Student: The binder covers a surface made mostly of beta strands, with a little loop, on a PLAT domain-containing protein from an unclassified Streptomyces.

The target sequence is MDEDAFVESGVTTVGEGTRNLSSLTKGKRYEAVVACVGTGAVNVTIGSTPARTQNCDGNAVTYRIQSAPADLTLIIKGSPGASGAVAWQINEEQGH

The starting nanobody is EVQLQASGGGLVQPGGSLRLSCAASGITSSIQMMSWYRQAPGKQREVVATITRGGKTYYQDSVEGRFTISRDMAKNTVYLQMNSLKPEDTAVYFCNALTLRGGLRFYWGQGTQVTVSS

Predicted structure:
């Protein structure tokens, strides 16, 4: 694996969620990959974009960041009644 | 790379017990979560239990109280102790590992059949 693309990662519970701030290179392409396992869904907010709902069904979802700000927030919050574990990772987008 | 080997399935009567094992090899230090999934005939694969690197666990409602996920860190092995088995637990059980280093990746083991029948 290309360790140079790696920016940050975390694992937490759906109930706790996360609010993460990453220092990125402005204008570069990145991706956030989120996987949730459990019951219900999480809401994923990346920077200033609208929140996106992702089910906690064990599948990974990739959120592309086409032109990064210098500081990017990643917020993951459980929907009402949701439970389980969530993992996320921010990488610099590889070619293609 | 991570390779997973699941074992421990078999035929058991209702009310019986089985213990599934999932041994991990390769670059195991990158594993952040390990899960057991199952797929019954004609149904979609579903998550049964999950254990995180930090030791937090999650169970599907239908198995909570009957199944226990655990791990042996020295052997890089995750177990699923299945007690009070019911016919509806009949399925192929798969283990799964999620890694976060170098990219978020899922690795799947081959399935092991669990059959609960009189």
């Amino acid at each position: 694996m290309d360790e140079d693309a790696f920016v940050e990662s975390g694992v937490t519970t759906v109930g706790e969620g996360t609010r993460n701030l990453s220092s990125l290179t402005k204008g570069k392409r990145y991706e956030a990959v989120v996987a949730c396992v459990g019951t219900g869904a999480v809401n994923v907010t990346i920077g200033s974009t609208p929140a996106r709902t992702q089910n906690c069904d064990g599948n990974a979802v990739t959120y592309r960041i086409q032109s990064a700000p210098a500081d990017l927030t990643l917020i993951i919050k459980g929907s009402p009644g949701a439970s389980g574990a969530v993992a996320w990772q921010i990488n610099e987008e590889q070619g293609h | 790379e991570v390779q997973l080997q699941a074992s421990g399935g078999g035929l058991v009567q209702p009310g019986g017990s089985l213990r599934l094992s999932c041994a991990a090899s390769g670059i195991t230090s990158s594993i952040q979560m390990m899960s057991w999934y199952r797929q019954a005939p004609g149904k979609q694969r579903e998550v049964v239990a999950t254990i995180t690197r930090g030791g937090k666990t999650y169970y599907q409602d239908s198995v909570e109280g009957r199944f226990t996920i655990s791990r042996d860190m020295a052997k890089n092995t995750v177990y699923l102790q299945m007690n009070s088995l019911k016919p509806e637990d009949t399925a192929v059980y798969f283990c799964n590992a999620l890694t976060l280093r170098g990219g978020l990746r899922f690795y799947w083991g081959q399935g092991t059949q669990v059959t609960v029948s009189s």

Tutor: All structures and outcomes here are computed predictions, not measurements. Numbering is sequential along each chain, with no antibody scheme. Each step changes the parent, the best binder so far.

Student: Where does L104I with F106E land relative to the parent?

Tutor: Below it, as predicted. In the parent's CDR3, L104 touches target V33 and F106 touches target A35 and N59. The variant cannot be placed reliably. Charge beside A35 may be costly, but the changes are not separated.

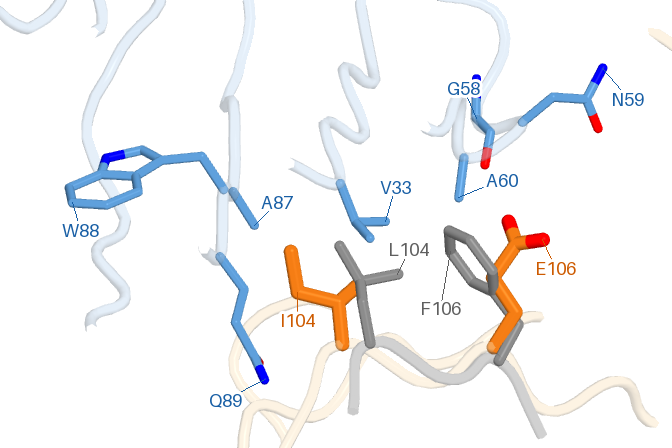
L104I and F106E near target V33, N59 and Q89, with old side chains gray, new ones orange and target residues blue. Only one of the repeated predictions is pictured each time, with dashes for its possible hydrogen bonds; the description keeps to bonds found in a majority of the models.

Student: True or false: L98M boosts predicted affinity.

Tutor: False; it stays level, so the parent stands. L98, in CDR3, rests against target A87. Methionine is similarly nonpolar, which may suffice, though its placement is uncertain.

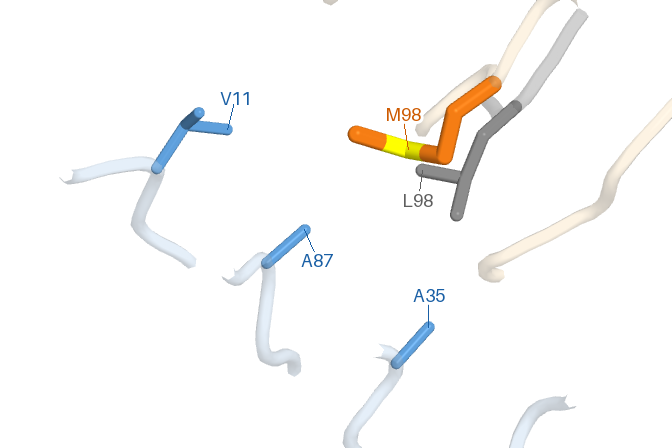
L98M near target V11, A35 and A87.

Student: How does Y58Q compare with the parent?

Tutor: It matches closely in predicted affinity and is not kept. In CDR2, Y58 touches target G38 and G84 and hydrogen-bonds to T39. Glutamine still touches G84 and bonds to its backbone instead, apparently an even trade.

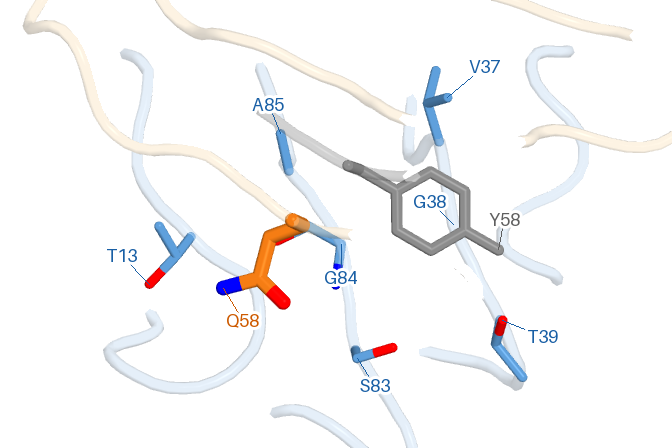
Y58Q near target G38, T39 and G84.

Student: Where does F106L land?

Tutor: On par in the prediction, so the parent stays. Whether leucine keeps the ring's contacts with target A35 and N59 is unclear, because the modelled complex is unreliable.

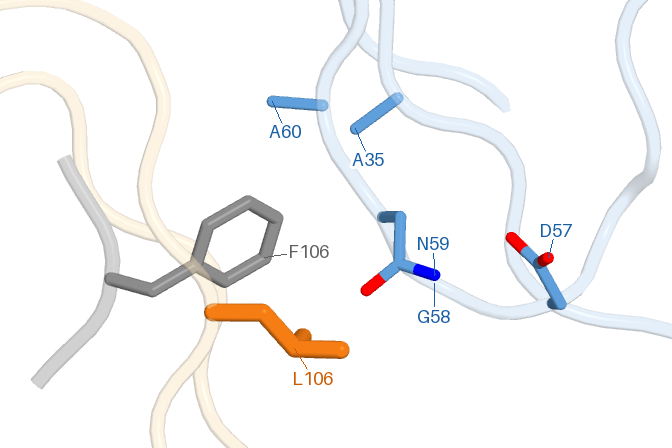
F106L near target A35, G58 and N59.

Student: True or false: R101K raises predicted affinity.

Tutor: False; it holds level, and R101 stays. This CDR3 arginine forms a salt bridge with target E3, while lysine finds no lasting partner. The bridge seems to contribute little.

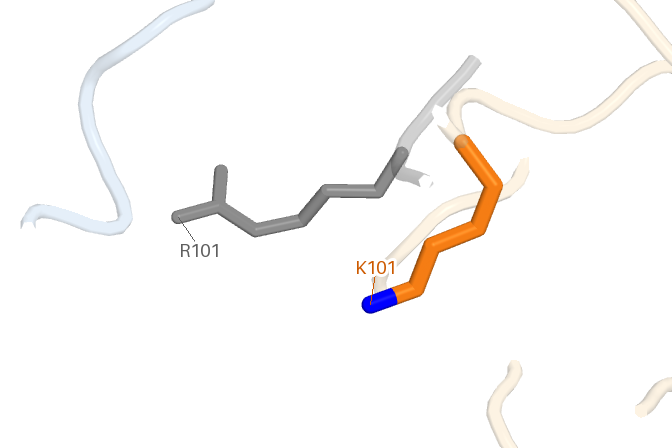
R101K, with the old binder laid onto the new pose and no target residue close enough to draw.

Student: How do T50D, Y58E, L100P and R101E together compare?

Tutor: They are predicted to fall short, with no dependable arrangement. In the parent, CDR2's T50 touches target V37 and CDR3's L100 touches target Q89, alongside the Y58 and R101 contacts. Added acids may suit this acidic target poorly, and proline may distort the loop, but no single change can be blamed.

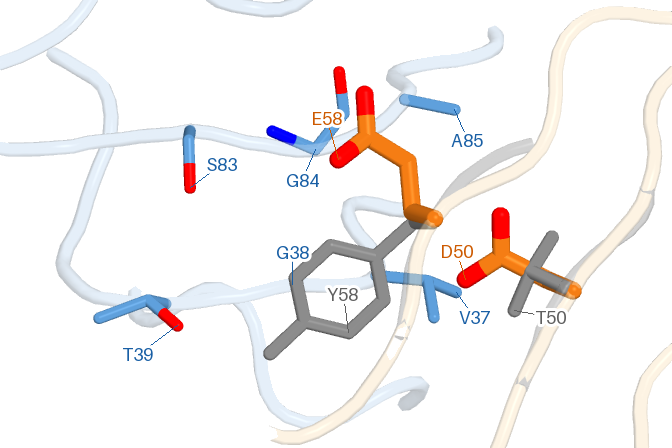
Y58E and T50D near target V37, T39 and G84, with the variant laid onto the parent's pose.

Student: Where does M33I with L100F land?

Tutor: Above the parent in the prediction, and both carry forward. In CDR1, isoleucine keeps methionine's contact with target A85 and swaps V37 for V11. F100 leaves target Q89 to lie across S9, G10, V11 and A87. Such small residues plausibly leave room for a ring, though the credit belongs to the pair.

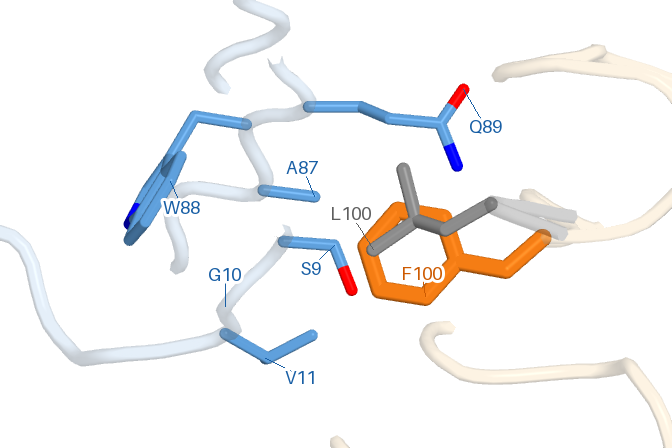
L100F near target S9, G10, V11 and A87.

Student: True or false: Y58R with F106M boosts predicted affinity.

Tutor: False; it drops sharply. In this parent, Y58 touches target T13, S83 and G84, and F106 touches target A35, V37, G58 and N59. Replacing both rings with flexible chains may loosen both patches, but the variant's position is too uncertain to tell.

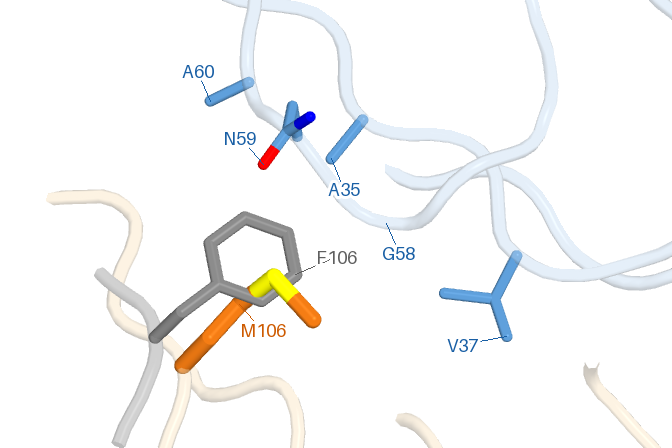
F106M near target A35, V37, G58 and N59.

Student: How does G103S compare?

Tutor: It falls short in predicted affinity. Either residue at this CDR3 position only grazes target Q89, but binder L98 loses target A87. Perhaps the loop needs a backbone shape that glycine adopts more easily.

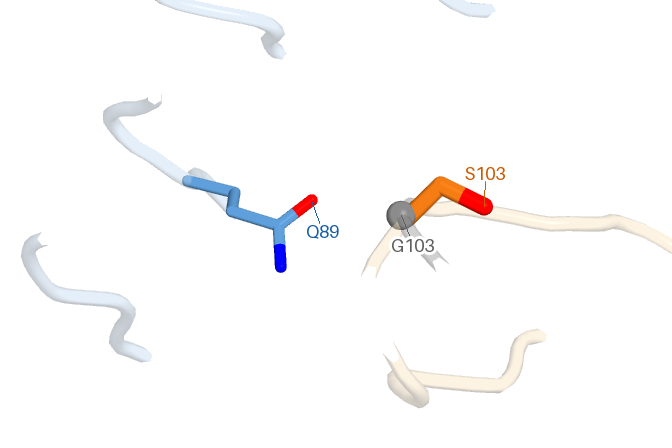
G103S near target Q89.

Student: Where does L104I alone land?

Tutor: Far above the parent in the prediction, and it is kept. Isoleucine retains leucine's contacts with target V33, A35 and A87, gives up A60, and adds W88 and Q89. Branching close to the backbone may fit these strands better. Elsewhere, binder V47 gains target V37 and binder Y58 bonds to the backbone of target T39, while binder F106 loses target A35 and N59. The first step's loss may therefore reflect F106E, although that parent differs.

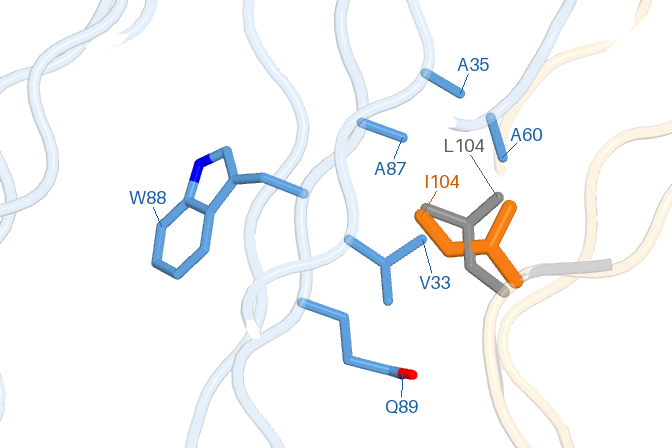
L104I near target V33, A35, A87, W88 and Q89.

Student: True or false: T52L increases predicted affinity.

Tutor: False; it goes down. In CDR2, threonine touches target V11, and leucine reaches T12 as well, while binder F106 regains target A35. These added contacts do not explain the loss.

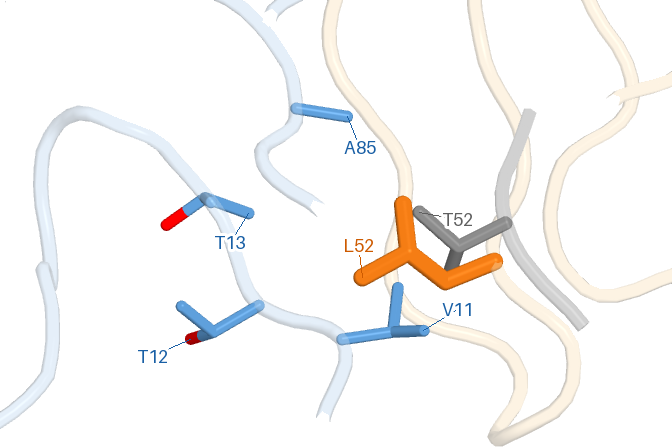
T52L near target V11, T12, T13 and A85.

Student: How does F106W compare?

Tutor: It is predicted to fall far short. Tryptophan keeps phenylalanine's contacts with target G58 and A60, adds A35 and hydrogen-bonds to the G58 backbone. The contacts alone don't account for this; the larger ring may be awkward to accommodate.

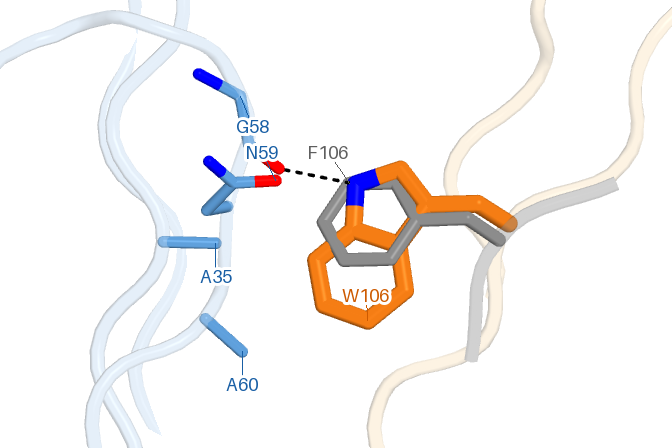
F106W near target A35, G58 and A60.

Student: Where does the variant with I33T, Y58L, L98F and F100T land?

Tutor: Far below in the prediction, with no trustworthy placement. The parent's I33, L98 and F100 together cover target V11, A85 and A87, and its Y58 bonds to target T39. Threonines offer less nonpolar surface and leucine cannot make those bonds, but the individual costs are unknown.

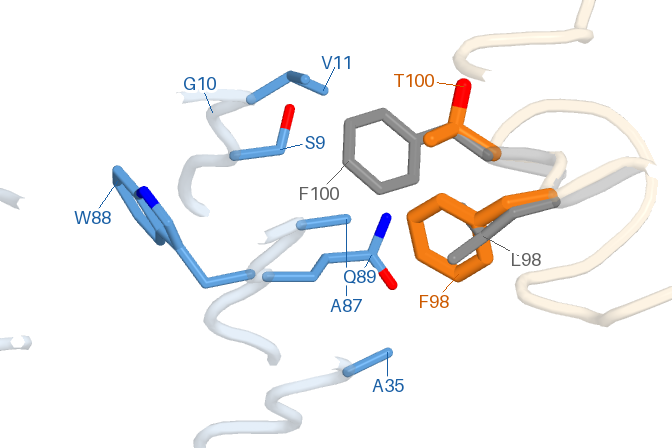
F100T and L98F near target G10, V11 and A87, with the variant laid onto the parent's pose.

Student: True or false: T50I, L98R, I104H and R105Y together boost predicted affinity.

Tutor: False; it falls steeply, and the complex is poorly defined. In the parent, T50 only brushes target V37 and A85, and CDR3's R105 has no regular partner. L98 and I104 both cover target A87, so charged or polar replacements are plausible, unproven culprits.

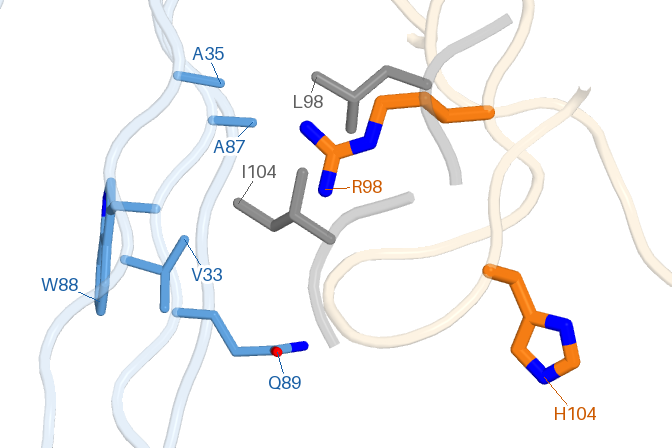
I104H and L98R near target V33, A35 and A87, with the variant laid onto the parent's pose.

Student: How does G103S compare now that the parent carries I104?

Tutor: It falls far short in predicted affinity. Serine, like glycine, just skims target Q89. Binder F106 gains target N59, but binder Y58 loses its bond to the target's T39 backbone. Losses in both parents suggest an indirect effect through loop shape.

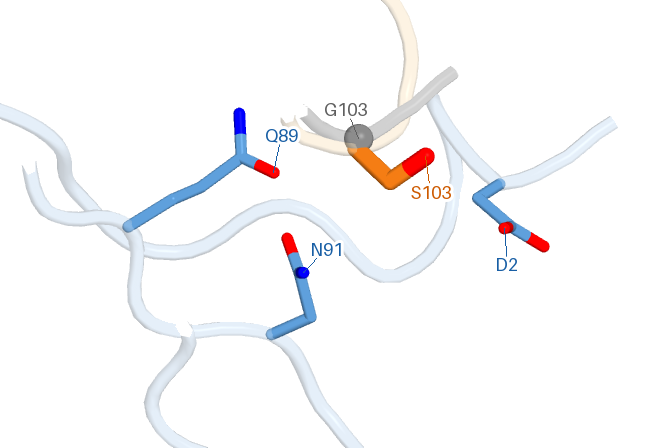
G103S near target D2, Q89 and N91.

Student: Where does Y58V land?

Tutor: Above the parent in the prediction, and it carries forward. Valine gives up tyrosine's contact with target G38 and hydrogen bonds to T39, keeps S83 and G84, and adds T13. Binder K56 now lies against target E16, and binder F106 against target N59. A compact side chain may let CDR2 settle better, and the T39 bonds appear dispensable.

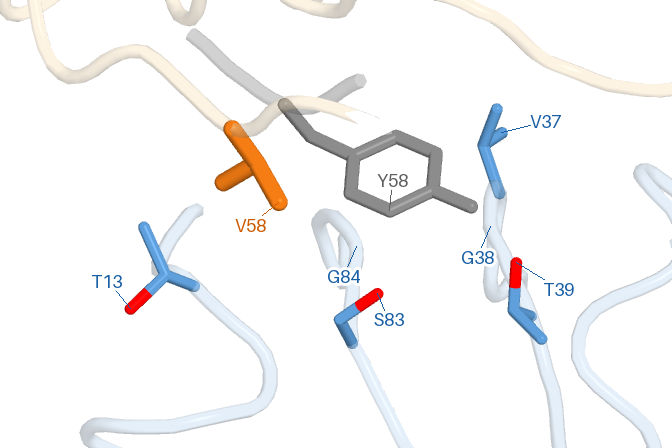
Y58V near target T13, T39, S83 and G84.

Student: True or false: M34V, T52L, G54S and K56A together raise predicted affinity.

Tutor: True; it goes up, and all are kept. Position 34 in CDR1 and position 54 in CDR2 have no persistent target contact before or after. Where T52 touches target V11, L52 spans V11, T12, T13 and A85. A56 loses lysine's salt bridge with target E16 and only brushes T13, while binder Y37 loses target V37. Since T52L alone loses in an earlier parent, shorter neighbours at 56 and 58 may make room for it, but nothing isolates that.

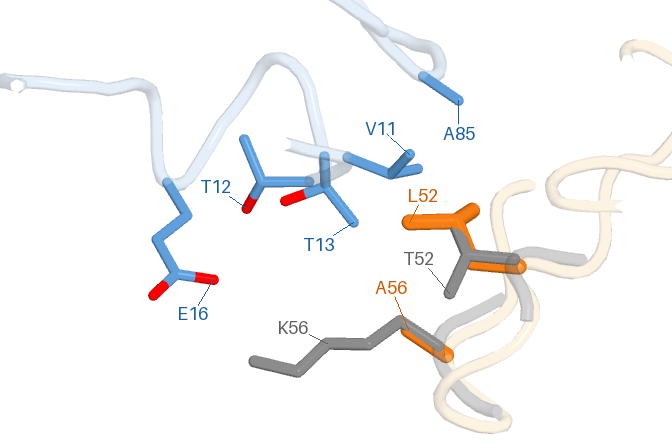
T52L and K56A near target V11, T12, T13, E16 and A85.

Student: Which design is best overall?

Tutor: This last one, predicted to be far better than the start, with a confidently modelled interface. It carries M33I, M34V, T52L, G54S, K56A, Y58V, L100F and L104I.

Its sequence is EVQLQASGGGLVQPGGSLRLSCAASGITSSIQIVSWYRQAPGKQREVVATILRSGATVYQDSVEGRFTISRDMAKNTVYLQMNSLKPEDTAVYFCNALTFRGGIRFYWGQGTQVTVSS

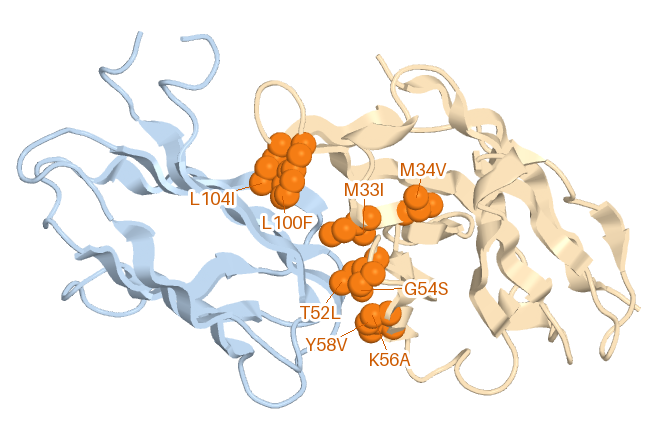
The final complex, with the target pale blue, the binder pale orange and side chains that differ from the start as orange spheres.

Student: What does this target want from a binder?

Tutor: The predictions favor nonpolar side chains fitted to its strands. In CDR3, that means isoleucine at 104 over target V33, A35 and A87 to Q89, phenylalanine at 100 across target S9 to V11, and leucine or methionine at 98 against target A87. Binder I33 and L52 cover target V11 and A85, though both are supported only in combinations. Compact V58 suits target T13, S83 and G84, and framework V47 covers target V37 and G38.

They also favor keeping binder G103, and F106 beside target G58 and N59, while avoiding serine at 103 and tryptophan at 106. Combinations that put charge at binder positions 50, 58, 98 or 106 all fare worse, and the salt bridges to target E3 and E16 seem expendable. Extra contacts alone do not assure a better prediction.